Biochemist: What are the two sequences?

Structural biologist: The target is a bacterial four helix bundle protein: MNPDKFKQRTQQLAIEIIKLVDELPPNAVGQAVGNQLVRAGTSVGANYRAACRAKSTADMVNKLKIVEEEADETLYWLEILVQAGIVPATRISLLYDEMNQILSMTIASIKTLRARKSQH

The starting binder is a nanobody: QVQLVESGGGLVQAGDSLTLSCAASGRTSSLRSMGWFRQHPGKEREFVASINLRIGSPYYADSVKGRFTISRDDVKNMVYLQMNSLKPEDTAVYYCAAAERYGSPKDPGAYDYWGQGTQVTVSS

Here is the predicted structure of the unmutated complex.
């Protein structure tokens, strides 16, 4: 995993999520879901940057767990938008696929870091 | 605990159509995607098509795009592969796969469950 490339991808995702939220219906549901989606979706990159500045392996794992949680929450809100009929799947699928890849790589990174601790 | 059973394979002529079915049973509510891979004689498995079970998005390999259609029946827990305009190059064992994990839909390593496979043979 290349940290600079990962930072760029998560930043671009945040921008695309902001654009998606701006397209949501200007009603109570669109505003409530949009607020959650922007918060979770933009926090992925922010917390990844914090993980890159970790002071220890244990600190890095903790920070990456936060990245994992925010990425999973972002996928959840995207699923809600599609399943509730608010946004078509075709509008969401690229964002969903990219966030899913980010989450998969984050899980793999945590697993690798934990395996390092089990070696003596 | 998910079992996958493929059906619908067989021998057909070039230009014919064929529909493969995959029945999923067990704890299917946790599945995130289902798809089809194929293995040509002497080669590694290659991606054919998959469907995201959470948002309904389909994905296709370039070699089958426009000819194959993946779909699902949520009531029956079935995934289908409609194969049109079949070519001899489509001859392979077709495997159904399902994933509970996060990962690329095109990566066989992202899939947790596999069926036994069904043979498709396209004669010229």
């Amino acid at each position: 995993m290349n940290p600079d490339k990962f930072k760029q991808r998560t930043q671009q995702l945040a921008i695309e999520i902001i654009k998606l939220v701006d397209e949501l219906p200007p009603n109570a549901v669109g505003q409530a879901v949009g607020n959650q989606l922007v918060r979770a979706g933009t926090s992925v990159g922010a917390n990844y940057r914090a993980a890159c500045r970790a002071k220890s392996t244990a600190d890095m794992v903790n920070k990456l767990k936060i990245v994992e949680e925010e990425a999973d929450e972002t996928l959840y809100w995207l699923e809600i938008l599609v399943q509730a009929g608010i946004v078509p799947a075709t509008r969401i699928s690229l964002l969903y696929d990219e966030m899913n890849q980010i989450l998969s790589m984050t899980i793999a990174s945590i697993k690798t870091l934990r395996a390092r601790k089990s070696q003596h | 605990q998910v079992q996958l059973v493929e059906s619908g394979g067989g021998l057909v002529q070039a230009g014919d159509s064929l529909t493969l079915s995959c029945a999923a049973s067990g704890r299917t509510s946790s599945l995130r995607s289902m798809g089809w891979f194929r293995q040509h004689p002497g080669k590694e498995r290659e991606f054919v098509a998959s469907i995201n079970l959470r948002i309904g998005s389909p994905y296709y390999a370039d070699s089958v795009k426009g000819r194959f259609t993946i779909s699902r029946d949520d009531v029956k827990n079935m995934v289908y592969l409609q194969m049109n305009s079949l070519k001899p190059e489509d001859t392979a064992v077709y495997y159904c796969a399902a994933a509970e994990r996060y990962g690329s839909p095109k990566d066989p390593g992202a899939y947790d469950y596999w069926g036994q496979g069904t043979q498709v043979t396209v004669s010229s």

Biochemist: Where does it sit?

Structural biologist: On a helical surface between target Asp72 and Ile107, numbering sequentially along each chain rather than by an antibody scheme. The nanobody reaches it with Arg32 in CDR1, Arg54, Ile55 and Tyr59 in CDR2, and Tyr102 and Gly103 in CDR3. All the structures are models, and every verdict on binding is predicted from them rather than measured.

Biochemist: The first step is Ser33Ala + Asn52Ser + Ser57Ala. Ser33 has no steady contact, Asn52 grazes target Tyr96, and Ser57 grazes target Ala89 and Ser93. What happens?

Structural biologist: It comes out far behind in the prediction, with no reliable placement on the target. Such light contacts don't explain that, and the starting design remains the baseline.

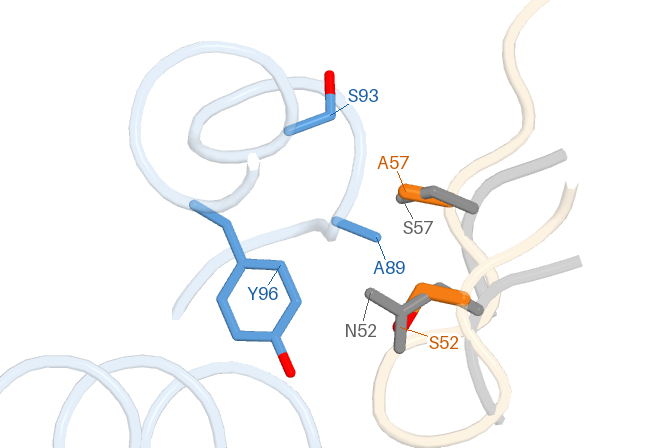
Ser57Ala and Asn52Ser near target Ala89, Ser93 and Tyr96, with old side chains gray, new ones orange and target residues blue. Only one of the repeated predictions is pictured each time, with dashes for its possible hydrogen bonds; the text goes by what most predictions agree on, which may be fewer bonds.

Biochemist: What about Ser57Phe + Tyr102Arg + Gly103His? Tyr102 hydrogen-bonds to target Asp72, packs against Leu75, Asn100, Leu103, Ser104 and Ile107, and makes a backbone hydrogen bond with that serine. Gly103 makes one with target Asn100.

Structural biologist: Computed binding goes down sharply, and the model finds no convincing arrangement. Losing the well-connected tyrosine may matter, but three substitutions share the blame.

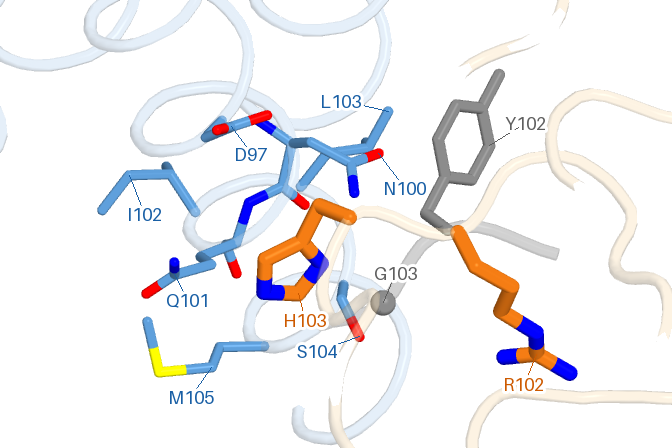
Tyr102Arg and Gly103His, laid onto the earlier pose, near target Asn100, Leu103 and Ser104.

Biochemist: And Pro108Ile + Gly109Asp, at CDR3 positions with no steady target contact?

Structural biologist: It ranks better and becomes the baseline. Neither new residue has a steady contact either, so the interface offers no explanation. Proline and glycine both have unusual backbone preferences, so loop shape may be involved.

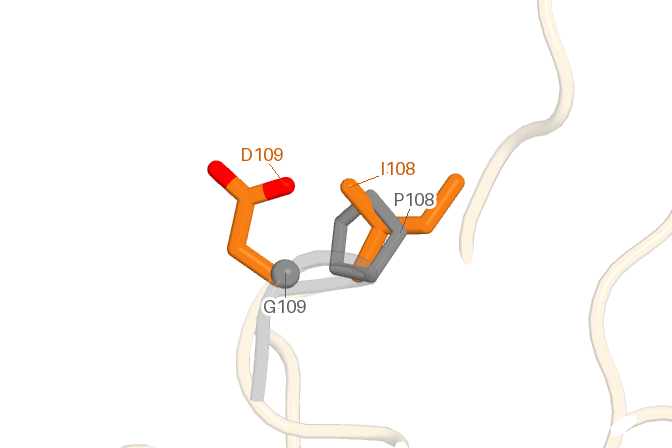
Pro108Ile and Gly109Asp, with no target residue close enough to draw.

Biochemist: How does Ile55Phe + Tyr59Asp + Tyr102Val fare? Besides the Tyr102 contacts, Ile55 rests against target Glu79, Val82, Ser93 and Tyr96, and Tyr59 packs and hydrogen-bonds with target Asp97.

Structural biologist: It is a far poorer predicted binder, without a dependable pose. An aspartate could repel target Asp97, and the other substitutions reshape packing side chains, but their effects can't be separated.

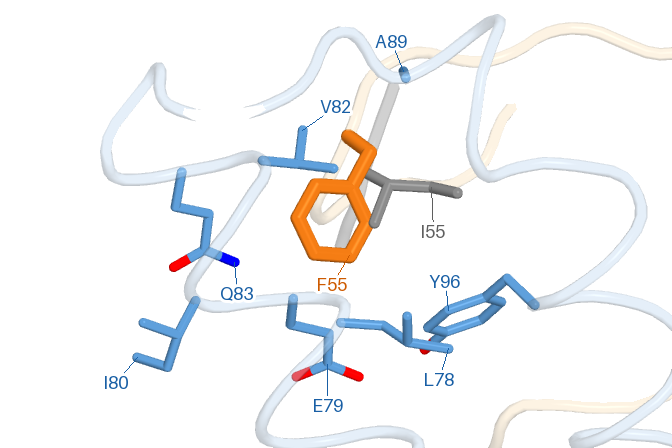
Ile55Phe, laid onto the earlier pose, near target Glu79, Val82 and Tyr96.

Biochemist: Take Gly103Asn alone, at the backbone bond to target Asn100.

Structural biologist: Predicted affinity is much lower, and the complex is no longer modeled with confidence. Glycine has no side chain and permits backbone angles that other residues resist, so this loop may need the room or the flexibility.

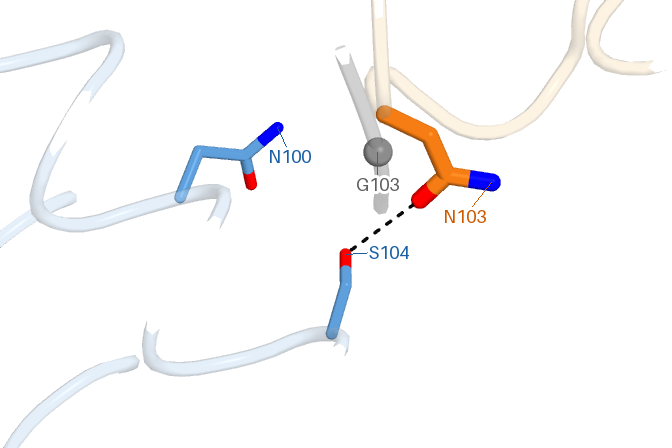
Gly103Asn beside target Asn100 and Ser104.

Biochemist: And Tyr102Leu alone, replacing the ring that lies against target Leu75, Leu103 and Ile107?

Structural biologist: It ranks far worse, with no trustworthy placement. Leucine is hydrophobic, but lacks both the flat ring and the hydroxyl that can reach target Asp72. Hydrophobicity alone is apparently not enough.

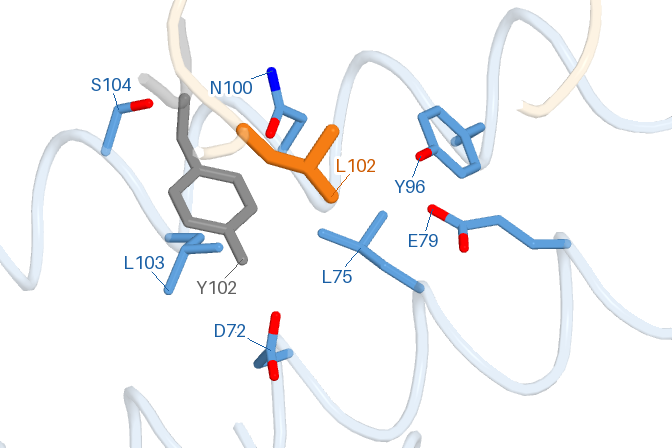
Tyr102Leu near target Asp72, Leu75 and Leu103.

Biochemist: What of Gly103Asn + Ser104Gly? That puts a glycine one position along, at a binder serine with no steady contact.

Structural biologist: Computed binding falls a long way. Asn103 hydrogen-bonds to the target's Ser104, and binder Arg54 gains a salt bridge with Glu79. However, binder Tyr102 loses target Asp72, Leu75 and Leu103, which suggests that the altered loop unseats it.

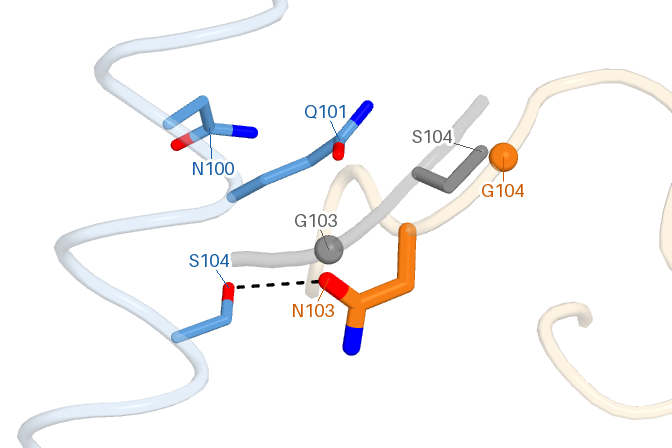
Gly103Asn and Ser104Gly near target Asn100, Gln101 and Ser104.

Biochemist: Consider Ser57Glu + Gly103Trp, where the old residues brush target Ala89 and Ser93 and bond to Asn100, respectively.

Structural biologist: The pair comes out far behind in the prediction. Glu57 only skims target Ser93, while Trp103 keeps the backbone bond and packs against target Tyr96. Binder Asn52 gains a hydrogen bond to Tyr96, Arg32 trades Glu79 and Tyr96 for a salt bridge with Asp72, and Ile55 leaves Ser93. The added bulk seems to shift the interface.

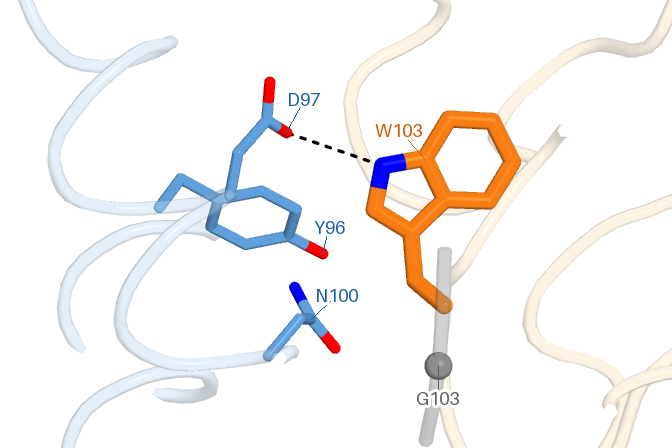
Gly103Trp near target Tyr96, Asp97 and Asn100, with the old binder laid onto the new pose.

Biochemist: What does Tyr59Arg + Ser104Asn do? The tyrosine lies against target Asp97, while the binder's serine has no steady partner.

Structural biologist: It ranks worse, though less severely. Arg59 forms a salt bridge with target Asp97 and a hydrogen bond to the Ser93 backbone, and Asn104 packs against target Gln101. These contacts look favorable and don't explain the drop. Perhaps a salt bridge, which must compete with water, doesn't repay the lost ring.

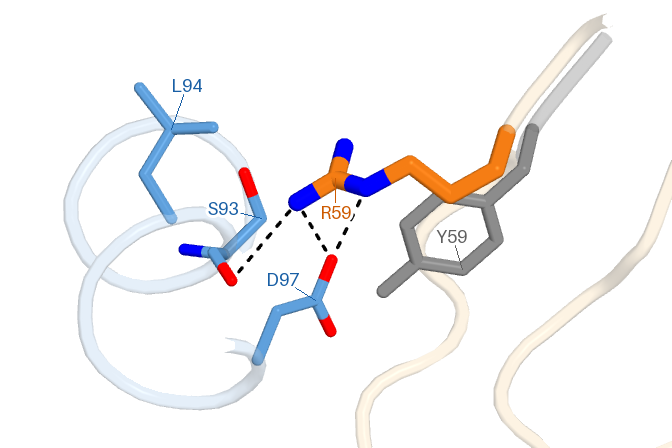
Tyr59Arg near target Ser93, Leu94 and Asp97.

Biochemist: How about Ser57Tyr + Tyr102Gln + Gly103Asp? That replaces the light touch at target Ser93 and both CDR3 residues contacting target Asn100.

Structural biologist: Predicted affinity is far lower, and no credible pose emerges. Glutamine can hydrogen-bond but offers little hydrophobic surface, though losing the glycine might be enough by itself.

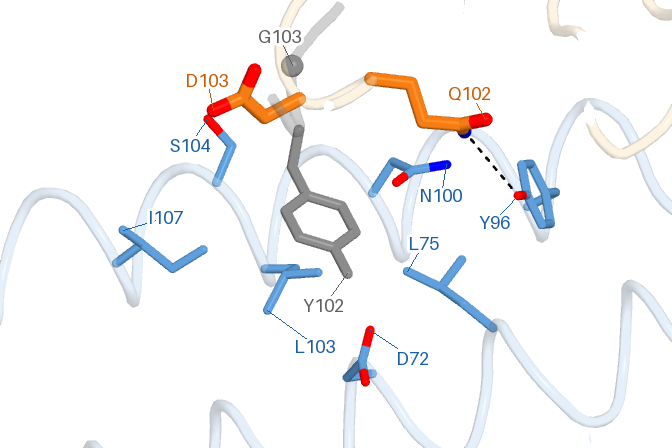
Tyr102Gln and Gly103Asp near target Asp72, Leu75, Asn100 and Ser104.

Biochemist: Then Arg54Lys + Tyr59Lys + Tyr102Glu? Arg54 packs against target Glu79 and has a backbone hydrogen bond with Gln83, and the tyrosines bond to target Asp97 and Asp72.

Structural biologist: This is a much poorer predicted binder. Lys54 keeps the arginine's contacts, but Lys59 merely brushes target Asp97 and Gln101. Glu102 packs against target Leu75 and Leu103 and hydrogen-bonds to Tyr96, yet sits close to the likewise negative Glu79. Repulsion and reduced packing probably both contribute.

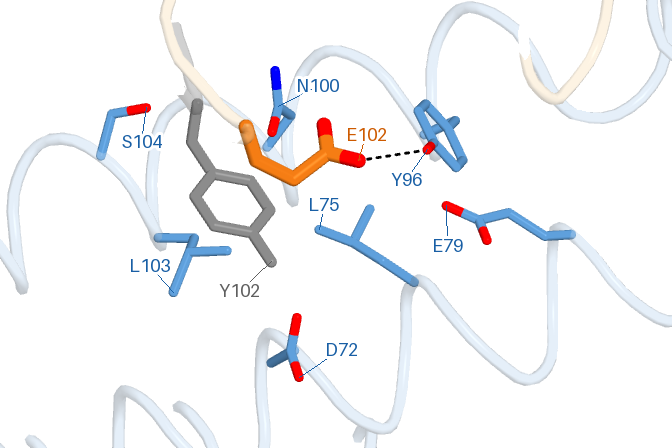
Tyr102Glu near target Asp72, Leu75, Glu79 and Tyr96.

Biochemist: What about Gly103Arg alone, again opposite target Asn100?

Structural biologist: Computed binding goes down steeply, leaving the placement uncertain. The site is acidic, but a positive side chain here evidently can't replace what glycine offers the loop.

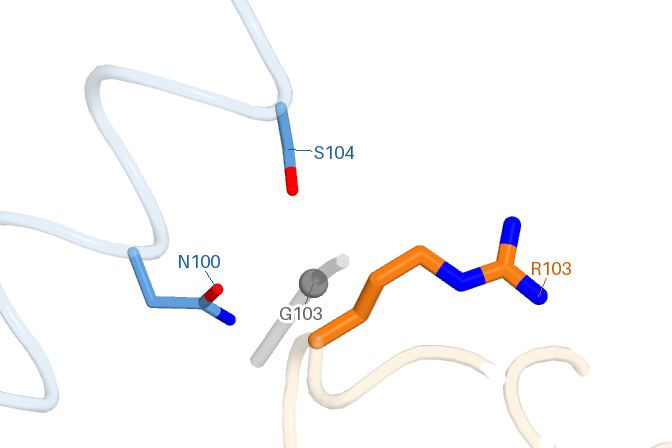
Gly103Arg beside target Asn100 and Ser104.

Biochemist: And Asn52Arg + Ser57Phe, at the CDR2 positions that skim target Tyr96, Ala89 and Ser93?

Structural biologist: It ranks far worse, with no well-defined complex. Both side chains grow considerably, so crowding is plausible at either position.

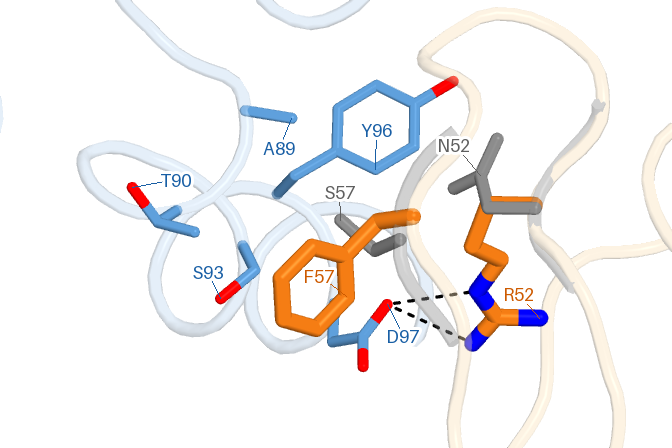
Ser57Phe and Asn52Arg near target Ala89, Ser93 and Tyr96.

Biochemist: How does Tyr59Trp + Tyr102Val do, replacing the tyrosines at target Asp97 and Asp72?

Structural biologist: Predicted affinity is much lower, and the pose is unreliable. Valine lacks the ring and hydroxyl just as leucine does, which could account for the result, so we learn little about tryptophan at 59.

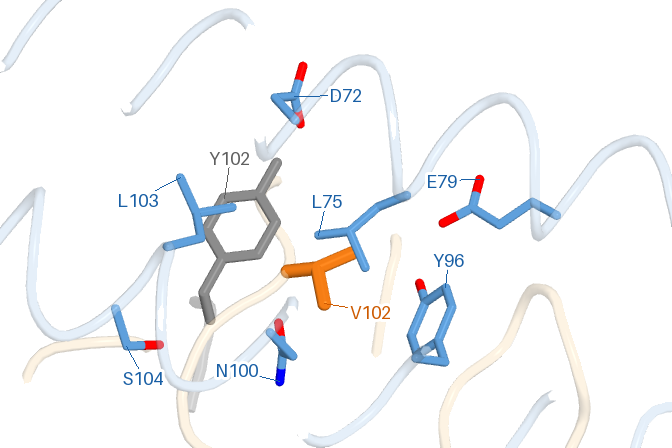
Tyr102Val near target Asp72, Leu75 and Leu103.

Biochemist: What happens with Ser57Ala + Ala99Gln + Pro105Ala? Ser57 grazes target Ala89 and Ser93, and the two CDR3 residues have no steady contact.

Structural biologist: It comes out ahead in the prediction and becomes the baseline. Ala57 packs against target Ser93, Gln99 brushes Asn100, and Ala105 makes a backbone hydrogen bond with Asp97. Unlike proline, alanine has a backbone NH to donate, which may help, though no substitution is isolated.

Elsewhere, binder Asn52 packs against target Tyr96, Ile55 swaps Ser93 for Ile92, and Tyr59 bonds to the Ser93 backbone. Binder Arg32 loses its bonds to Glu79 and Tyr96, so those appear dispensable.

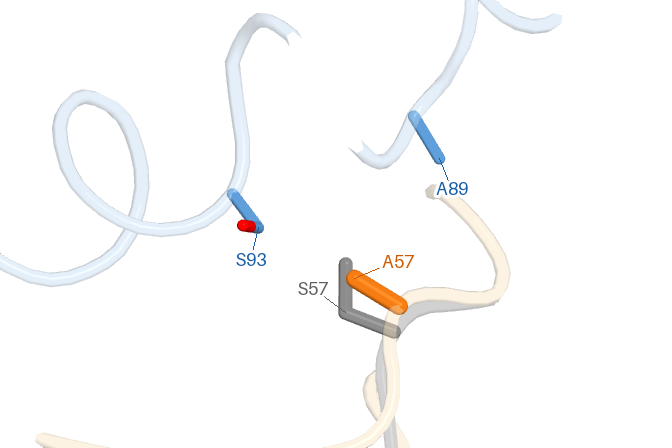
Ser57Ala beside target Ala89 and Ser93.

Biochemist: And Asn52Ser alone, now that the asparagine packs against target Tyr96?

Structural biologist: It is a better predicted binder and is carried forward. Ser52 only grazes target Tyr96, and binder Gly103 loses its backbone bond to Asn100, so the contacts don't explain the gain. A smaller side chain may let the loops settle more comfortably.

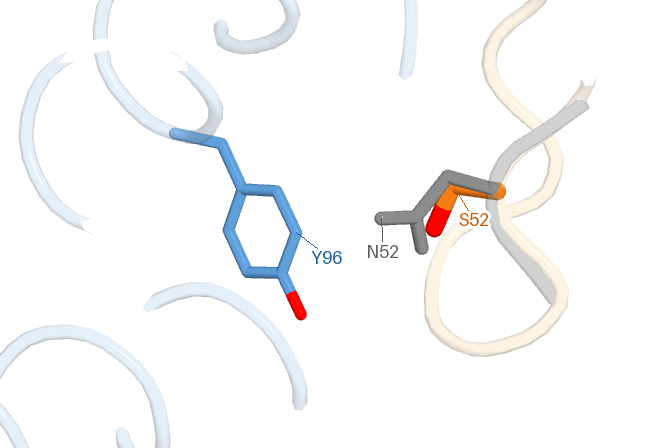
Asn52Ser beside target Tyr96.

Biochemist: Which design is best overall?

Structural biologist: That one, carrying Asn52Ser + Ser57Ala + Ala99Gln + Pro105Ala + Pro108Ile + Gly109Asp. It ranks far better than the start, and its predicted interface is confident.

Its sequence is: QVQLVESGGGLVQAGDSLTLSCAASGRTSSLRSMGWFRQHPGKEREFVASISLRIGAPYYADSVKGRFTISRDDVKNMVYLQMNSLKPEDTAVYYCAAQERYGSAKDIDAYDYWGQGTQVTVSS

Two of those substitutions also appear in the first step. That casts suspicion on Ser33Ala, although the different CDR3 could also explain the contrast.

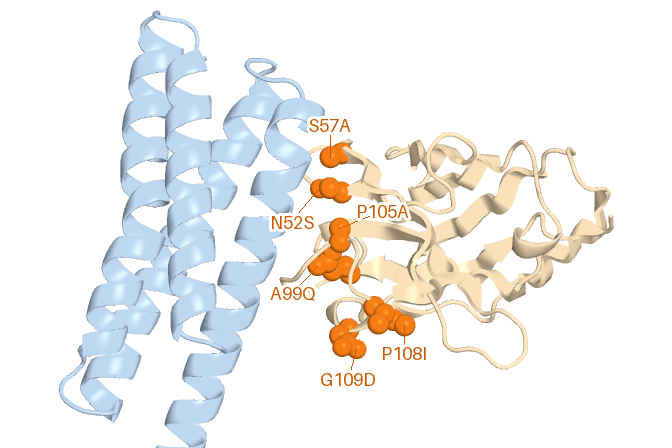
The whole final complex, with the target pale blue, the binder pale orange and side chains that differ from the start as orange spheres.

Biochemist: So what does this target want from a binder?

Structural biologist: The predictions favor tyrosine at binder position 102, bonding to target Asp72 and covering Leu75, Leu103 and Ile107, with glycine beside it at 103. Further along CDR3, binder Ser104 and the Ala105 backbone hydrogen-bond to target Asp97.

In CDR2, the best model has Arg54 against target Glu79 and Gln83, hydrophobic Ile55 against Val82, Ile92 and Tyr96, and aromatic Tyr59 over Ser93 and Asp97, though none of these is varied alone. Small side chains are favored at 52 and 57.

The predictions argue against replacing Tyr102, adding a side chain at 103, putting bulk at 52 or 57, or bringing negative charge near target Glu79. They also caution against trusting an extra salt bridge or hydrogen bond, since the gains here come from keeping the main packing residues and adjusting the loops around them.